User: The target is a DUF1330 domain-containing protein from Pseudomonadota.

Target sequence: MHLIEILLPLRDADGEAFPAEYYDDLAQHLTDKFGGVTSFLRAPAEGRWHGGGATQREDIAVMEVMARSFDREWWAALKNELTAKFRQEELIVRCQMVELL

Starting antibody Fv, numbered sequentially along each chain: VH: DVQLQESGPSLVKPSQTLSLTCSVTGDSISRYYWSWIRKFPGNRLEYMGYVKYKGKAYYNPSLKSRISITRDTSKNQYYLDLNSVTTEDTATYYCANEGLYYWGQGTLVTVSA VL: DIVLTQSPATLSVTPGNSVSLSCRASQSISDGLHWYQQKSHESPRLLIKYAYRRASGIPSRFSGSGSGTDFTLSINSVETEDFGMYFCQQQYSRPRTFGGGTKLEIK

The predicted pose of the binder on its target:
């Protein structure tokens, strides 16, 4: 199984919240694609990285998807869409292999 | 379902301010950013600008300081004001959400002496 | 400003045949190209967003392709309800711009 995490900003460059509809649209799109895979907008998390250049992070939203396969072309298209919609220079999409108990 | 309806005058004299209202039903306007678009005679579409939840707006530079887009959350409405109009502002005006997938029916505004 | 050039300006087709409509951007917009239909006396209707993603309720005969500067809207087996204007639009860069449109008409 692949665990895919999408890290989304909660606020734009002016400090204003993005429309709630952005998150609802993404959640619906992921649900439609992965057929009953449940994902949700979880509470924001703050992350820091020493030596990675990112030292201060505003709160973020995380969406998680569990998928049997990883279609790189499909995920690349989605990443491009989200990068444009959320006006991010580097939007983070993480993928890792997980085992369900 | 989200529905949008434009309202306002169909005739405006040159040099006056064109003022339009978009009434939104089916959802709260606070969940979206909101746009105005116009279609000139000859089928040319122009994106005029959008307004964010807290009232900050972004405008097409071609409209400069003539344009104002505002909202009133309590009425579930947002507005277009276009100052100092000329006959070149004659167009069908549409309200839409910022992502341009909910649209009003459009309202023709003619600028004529 | 990013200029979107649509071609052809008018496309005549017999119902049942397939067509492709072109939109070319003056500079790369990645996948940030969106397609709209506008029939007479109606508001624009979103067909495809982000070059590929069909909007909710849009028939599968509509599909989008392309990236960067060259984009295509394909209509497989055109139906009589499909005649009208088609516009491309970008929100990748400000100001947001529309193409000049392609009129799809019965042959």
């Amino acid at each position: 199984m692949h665990l895919i995490e999408i890290l989304l900003p909660l606020r734009d460059a002016d400090g204003e919240a993005f429309p709630a509809e952005y998150y609802d649209d993404l959640a619906q799109h992921l649900t439609d694609k992965f057929g009953g895979v449940t994902s949700f907008l979880r509470a924001p998390a703050e992350g820091r990285w020493h030596g990675g250049g990112a030292t201060q992070r505003e709160d973020i939203a995380v969406m998680e998807v569990m998928a049997r396969s990883f279609d790189r072309e499909w995920w690349a298209a989605l990443k491009n869409e989200l990068t444009a919609k959320f006006r991010q220079e580097e939007l983070i999409v993480r993928c890792q292999m997980v085992e369900l108990l | 379902d989200v529905q949008l309806q434009e309202s306002g005058p169909s005739l405006v004299k040159p040099s006056q301010t064109l003022s339009l209202t978009c009434s939104v039903t089916g959802d709260s306007i606070s969940r979206y950013y909101w746009s105005w678009i116009r279609k000139f005679p000859g089928n040319r579409l122009e994106y005029m600008g959008y307004v964010k939840y807290k009232g900050k707006a972004y405008y097409n530079p071609s409209l400069k300081s003539r344009i104002s887009i505002t909202r009133d959350t309590s009425k579930n409405q947002y507005y277009l004001d276009l100052n100092s109009v000329t006959t070149e502002d004659t167009a069908t005006y549409y309200c839409a959400n910022e992502g341009l997938y909910y649209w009003g029916q459009g309202t023709l505004v003619t600028v004529s002496a | 400003d990013i200029v979107l050039t649509q071609s052809p300006a008018t496309l005549s087709v017999t119902p049942g045949n397939s067509v492709s409509l072109s939109c070319r951007a003056s500079q790369s917009i990645s996948d940030g190209l969106h397609w709209y239909q506008q029939k007479s006396h109606e508001s624009p209707r979103l067909l495809i967003k982000y070059a590929y993603r069909r909007a909710s309720g849009i028939p599968s005969r509509f599909s989008g392709s392309g990236s960067g500067t060259d984009f295509t809207l394909s209509i497989n087996s055109v139906e009589t309800e499909d005649f009208g204007m088609y516009f491309c639009q970008q929100q990748y860069s400000r100001p947001r711009t529309f193409g000049g449109g392609t009129k799809l008409e019965i042959k």

All structures and binding effects discussed here are computed predictions rather than experimental measurements.

What happens with R to V at VH position 31?

Expert: R31 forms a salt bridge with the target's D24, rests against A20, and makes backbone hydrogen bonds with A20 and E21. The mutation is predicted to be neutral, so the template stays. Valine only grazes the target's P19, which suggests that arginine's contacts are dispensable here.

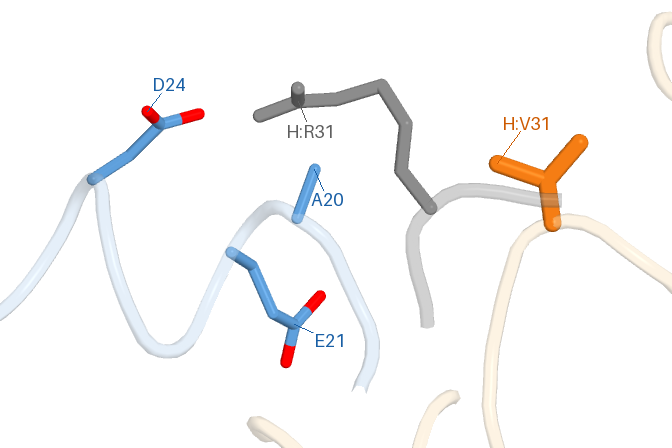
VH R31V beside target A20, E21 and D24, with the old side chain gray, the new one orange and target residues blue. The close-ups each come from a single predicted structure, whose polar contacts are dashed; some don't hold up in repeat predictions, and the text doesn't count them.

User: And Y to T at VH 53, with Q to S at VL 91?

Expert: Y53 just brushes the target's E16, and Q91 has no stable contact. Computed binding goes up, and this variant becomes the template. Neither new residue touches the target consistently, so the contacts leave the gain unexplained.

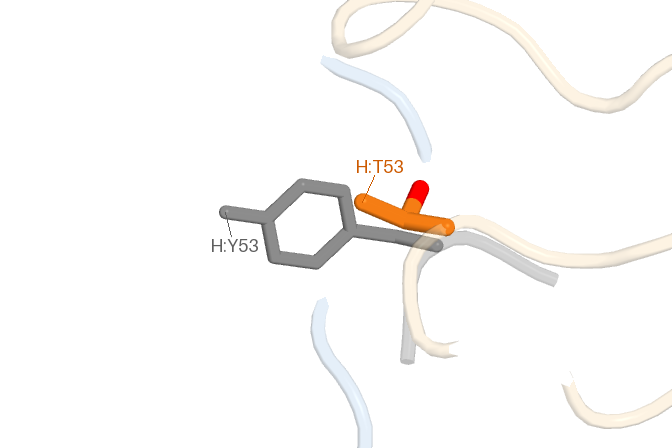
VH Y53T, with no target residue near enough to draw.

User: What about Y to H at VH 33?

Expert: Y33 lies against the target's P19 and hydrogen-bonds to the backbone of A17. The modelled interaction hardly changes, and tyrosine stays. Histidine loses the hydrogen bond but still meets P19, so a ring against the proline may be enough.

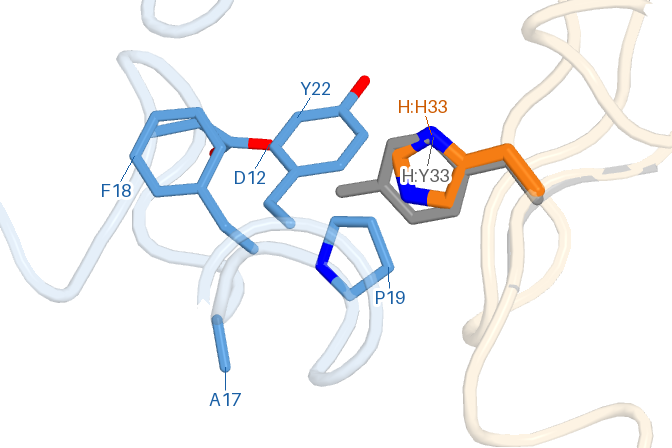
VH Y33H near target D12, A17, F18, P19 and Y22.

User: Suppose we combine Y to W at VH 32, Y to F at VH 33 and Y to S at VL 50.

Expert: Y32 rests on the target's E21, Y33 engages A17 and P19, and Y50 covers E81 and A84. Computed binding drops sharply, and the variant is discarded. No reliable binding geometry emerges. Tryptophan may crowd the site, or serine may leave a gap, but the effects cannot be separated.

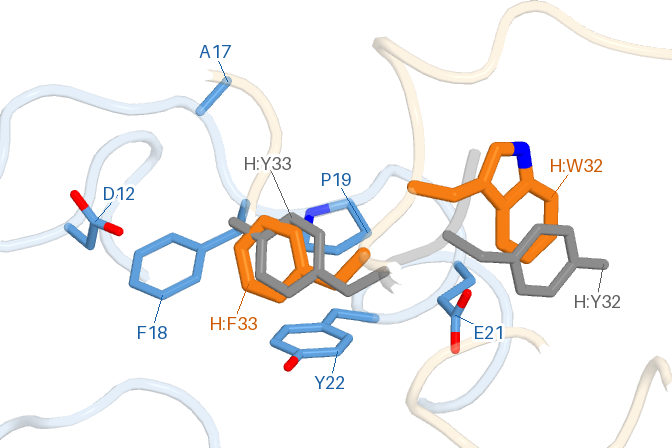
VH Y32W and Y33F near target A17, P19, E21 and Y22.

User: How does R to G at VH 31 fare?

Expert: Arginine contacts the target's A20, E21 and D24. This mutation is predicted to be deleterious and is dropped. Glycine only skims P19, and the antibody shifts. In VH, Y32 leaves E21 and Y58 trades D14 for R87, while K56 stops packing on D14 and new contacts form with Y22 and E16. Since valine is tolerated, glycine's flexibility is a likelier cause than the missing charge.

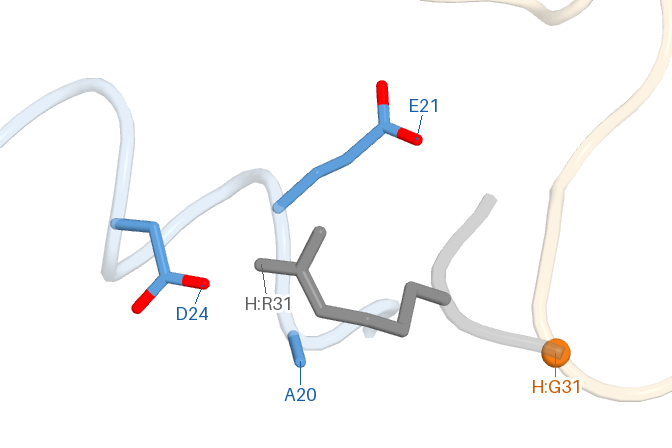
VH R31G beside target A20, E21 and D24.

User: What does D to V at VL 31 do?

Expert: D31 hydrogen-bonds to the target's N80. The modelled interaction gets stronger, making this the new template. Valine sits against N80, and VL S91 and Y92 gain backbone hydrogen bonds to the target's R87. Removing a negative charge near the target's E81 may let the light chain settle better.

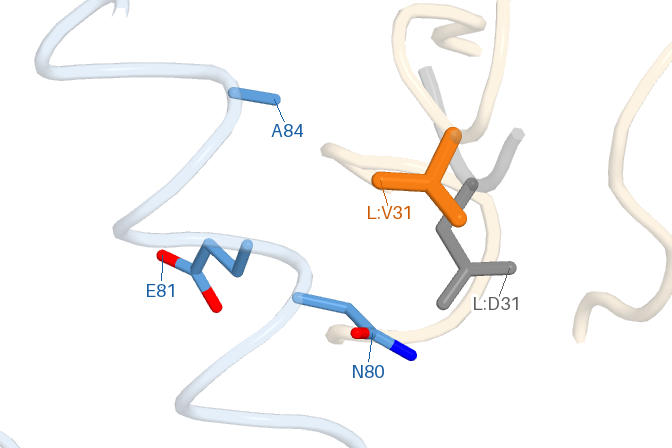
VL D31V beside target N80, E81 and A84.

User: Now K to R at VH 56, Y to E at VH 101 and Y to N at VL 92?

Expert: K56 packs and pairs with the target's D14, Y101 packs and hydrogen-bonds with E21, and Y92 bonds through its backbone to R87. Computed binding rises, and all three mutations enter the template. R56 keeps D14 and adds a salt bridge to E16, which VH K54 no longer touches. N92 preserves the R87 bond. E101 loses E21 and lies near the similarly charged D25. The added salt bridge could help, but this variant cannot assign credit.

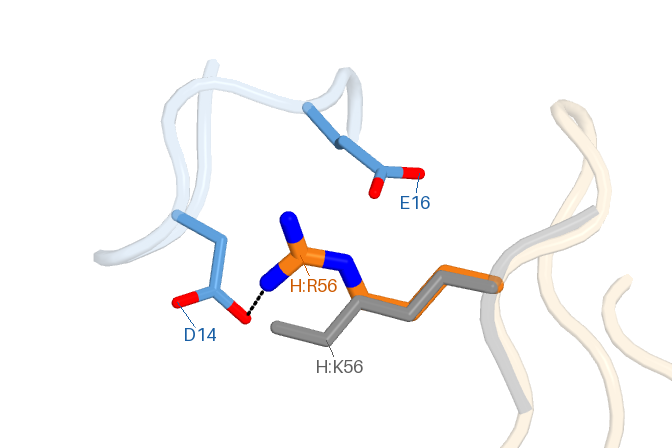
VH K56R beside target D14 and E16.

User: What about R to K at VH 56, with R to Y at VL 96?

Expert: R56 bridges the target's D14 and E16, while R96 sits near the positive R87. The pair is predicted to be neutral and is not adopted. K56 pairs only with D14, and Y96 hydrogen-bonds to R87. VL R94 now approaches R87, so one repulsion may simply replace another.

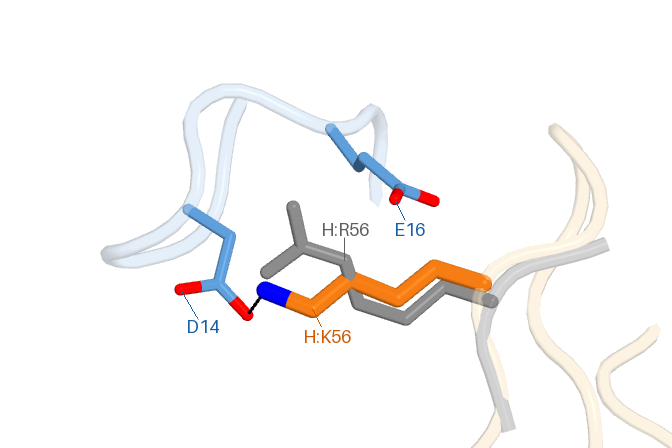
VH R56K beside target D14 and E16.

User: How does Y to H at VH 33 behave on this template?

Expert: Tyrosine still contacts the target's P19 and the A17 backbone. Computed binding holds level, so the template is unchanged. Histidine again keeps only P19, further suggesting that the hydrogen bond adds little.

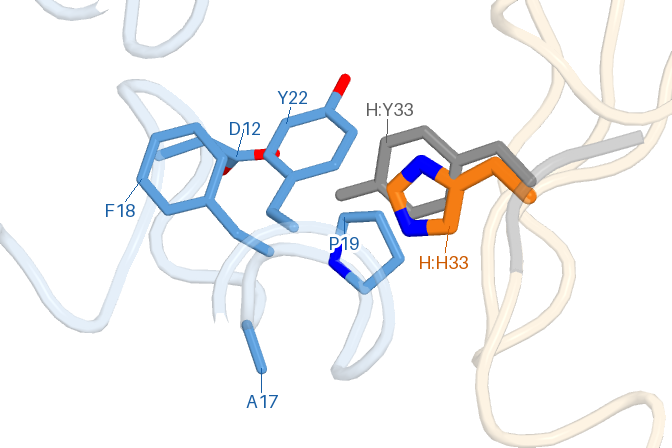
VH Y33H near target D12, A17, F18, P19 and Y22.

User: Consider R to L at VH 31, Y to R at VL 50 and S to P at VL 91.

Expert: R31 engages the target's A20, E21 and D24, Y50 spans E81, A84 and K85, and S91 bonds through its backbone to R87. The modelled interaction gets much weaker, and none is kept. The complex has no dependable arrangement. Arginine might be repelled by K85 and proline might distort its loop, though leucine could also contribute.

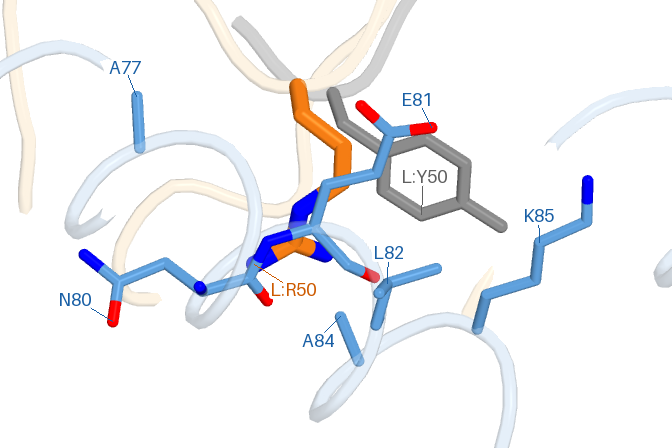
VL Y50R, overlaid on the template's pose, near target N80, E81, A84 and K85.

User: And R to Y at VH 31, N to H at VH 97 and R to L at VL 53?

Expert: R31 contacts the target's A20, E21 and D24, and N97 lightly touches E21. R53 forms salt bridges with D25 and E81 and leans on H29. The combination is predicted to be strongly deleterious and is set aside. The antibody's placement becomes uncertain. Losing the charge that links two target helices is one plausible cause, but it is not isolated.

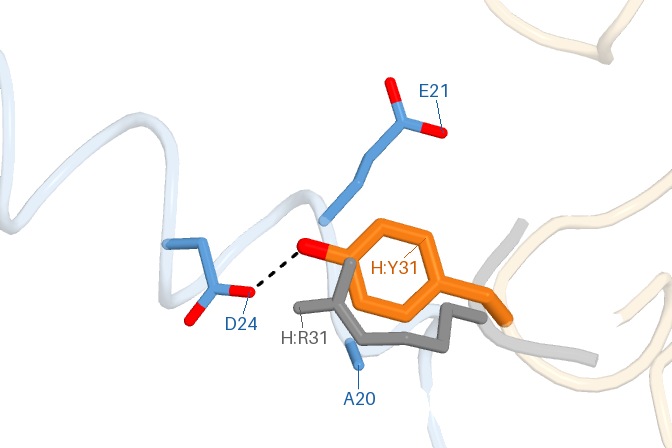
VH R31Y beside target A20, E21 and D24.

User: What comes of R to L at VH 31 with S to D at VL 91?

Expert: R31 meets the target's A20, E21 and D24, and S91 bonds to R87. Computed binding falls steeply, so the template stands. L31 retains only a backbone bond to A20, while D91 keeps the backbone bond to R87 without forming a salt bridge. VH Y33 and E98 gain packing on F18 and Y22, but VL R53 nears the positive K85. Since valine at VH 31 loses D24 harmlessly on an earlier template, leucine's shape or aspartate's unpaired charge may be responsible.

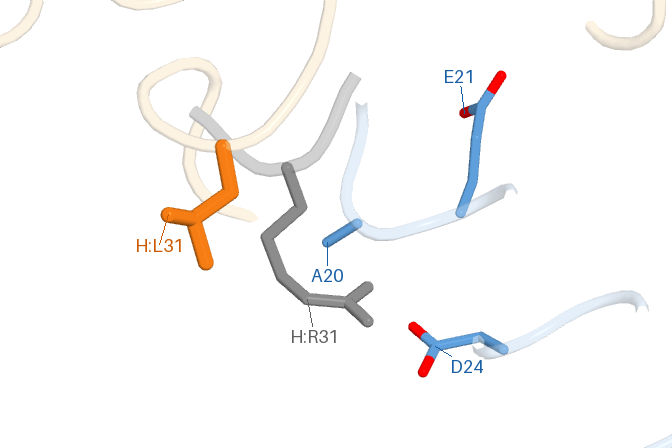
VH R31L beside target A20, E21 and D24.

User: How about R to K at VH 31, Y to E at VH 32 and Y to R at VL 50?

Expert: R31 contacts the target's A20, E21 and D24, Y32 lies on E21, and Y50 covers E81, A84 and K85. The modelled interaction weakens greatly, and the variant is dropped. No trustworthy pose is found. Glutamate near E21 and arginine near K85 could each trade aromatic packing for repulsion.

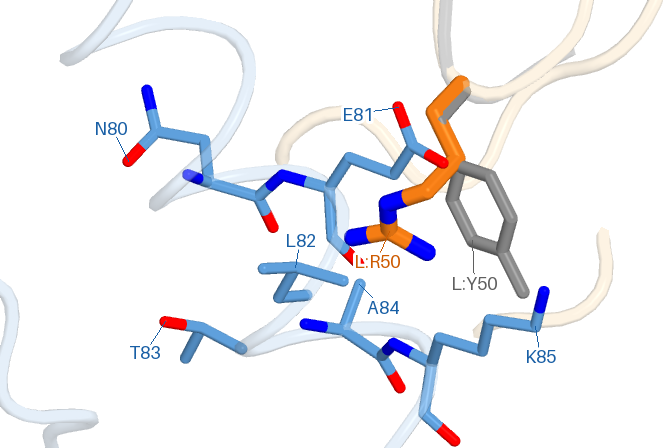
VL Y50R, overlaid on the template's pose, near target N80, E81, A84 and K85.

User: What about V to A at VL 31, with R to Y at VL 96?

Expert: V31 touches the target's N80, and R96 is close to R87. Computed binding is essentially unchanged, and neither is carried forward. Alanine still reaches N80, and tyrosine hydrogen-bonds to R87. A small uncharged residue seems sufficient at VL 31.

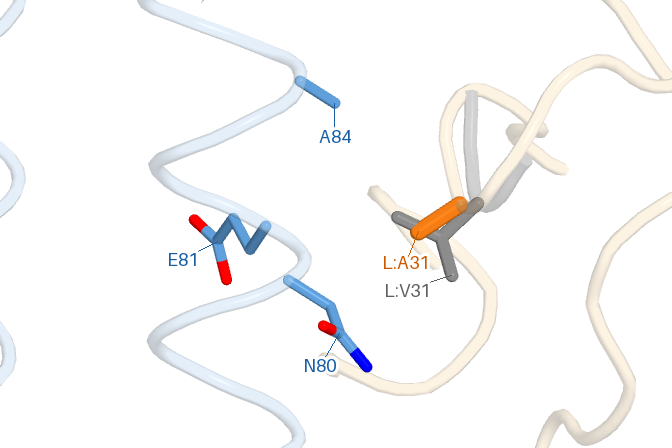
VL V31A beside target N80, E81 and A84.

User: And Y to G at VH 33, with R to G at VH 56?

Expert: Y33 engages the target's A17 and P19, and R56 pairs with D14 and E16. Together they are predicted to be highly deleterious, and both are rejected. G33 makes only glancing contact with P19 and E21, and G56 has just a backbone bond to E16. The lost ring, lost charge and added flexibility could all contribute.

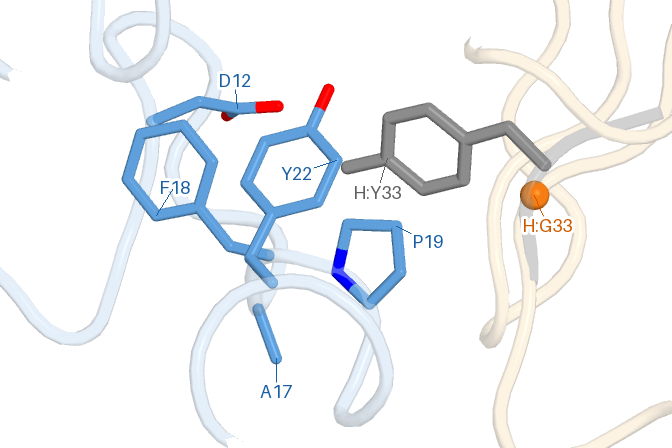
VH Y33G near target D12, A17, F18, P19 and Y22.

User: What does R to K at VH 56 do alone?

Expert: Arginine lies against the target's D14 and pairs with both D14 and E16. The modelled interaction stays about the same, and arginine remains. Lysine keeps the D14 salt bridge, while VH K54 returns to E16. Either positive residue seems adequate, so the earlier gain probably owes more to VH E101, VL N92 or the combination.

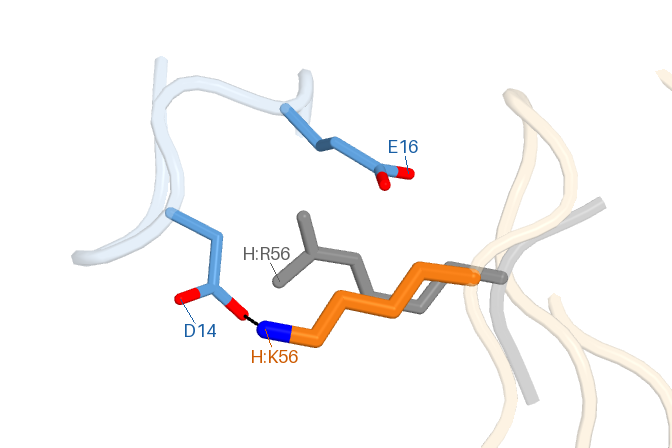
VH R56K beside target D14 and E16.

User: Which design comes out best, and what does this target want?

Expert: The best carries VH T53, R56 and E101 with VL V31, S91 and N92. Its predicted binding is far stronger than the starting design's, and its interface is modelled with confidence.

Final design: VH: DVQLQESGPSLVKPSQTLSLTCSVTGDSISRYYWSWIRKFPGNRLEYMGYVKTKGRAYYNPSLKSRISITRDTSKNQYYLDLNSVTTEDTATYYCANEGLEYWGQGTLVTVSA VL: DIVLTQSPATLSVTPGNSVSLSCRASQSISVGLHWYQQKSHESPRLLIKYAYRRASGIPSRFSGSGSGTDFTLSINSVETEDFGMYFCQQSNSRPRTFGGGTKLEIK

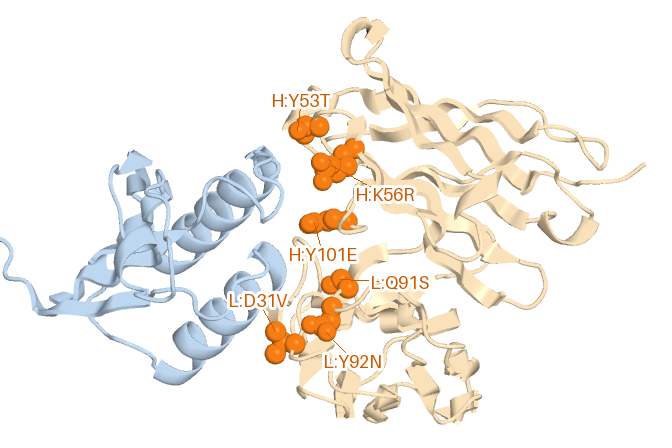
The final complex, with the target pale blue, the antibody pale orange and side chains that differ from the start as orange spheres.

The predictions favor positive side chains facing the target's acidic patches: VH K52 at D12 and D14, arginine or lysine at VH 56 by D14, VL K49 at D25, and VL R53 between D25 and E81. They also favor rings, with tyrosine or histidine at VH 33 against P19, VH Y32 on E21, and VL Y50 across E81, A84 and K85. VL 31 suits a small nonpolar residue beside N80, while VL S91 and N92 reach R87 through their backbones.

The predictions argue against glycine at VH 31, where arginine or valine serves, and aspartate at VL 31. Replacing VH Y32, VL Y50, VL R53 or VL S91, or putting glycine at VH 33 and 56, also looks risky, although that evidence comes only from combined mutations.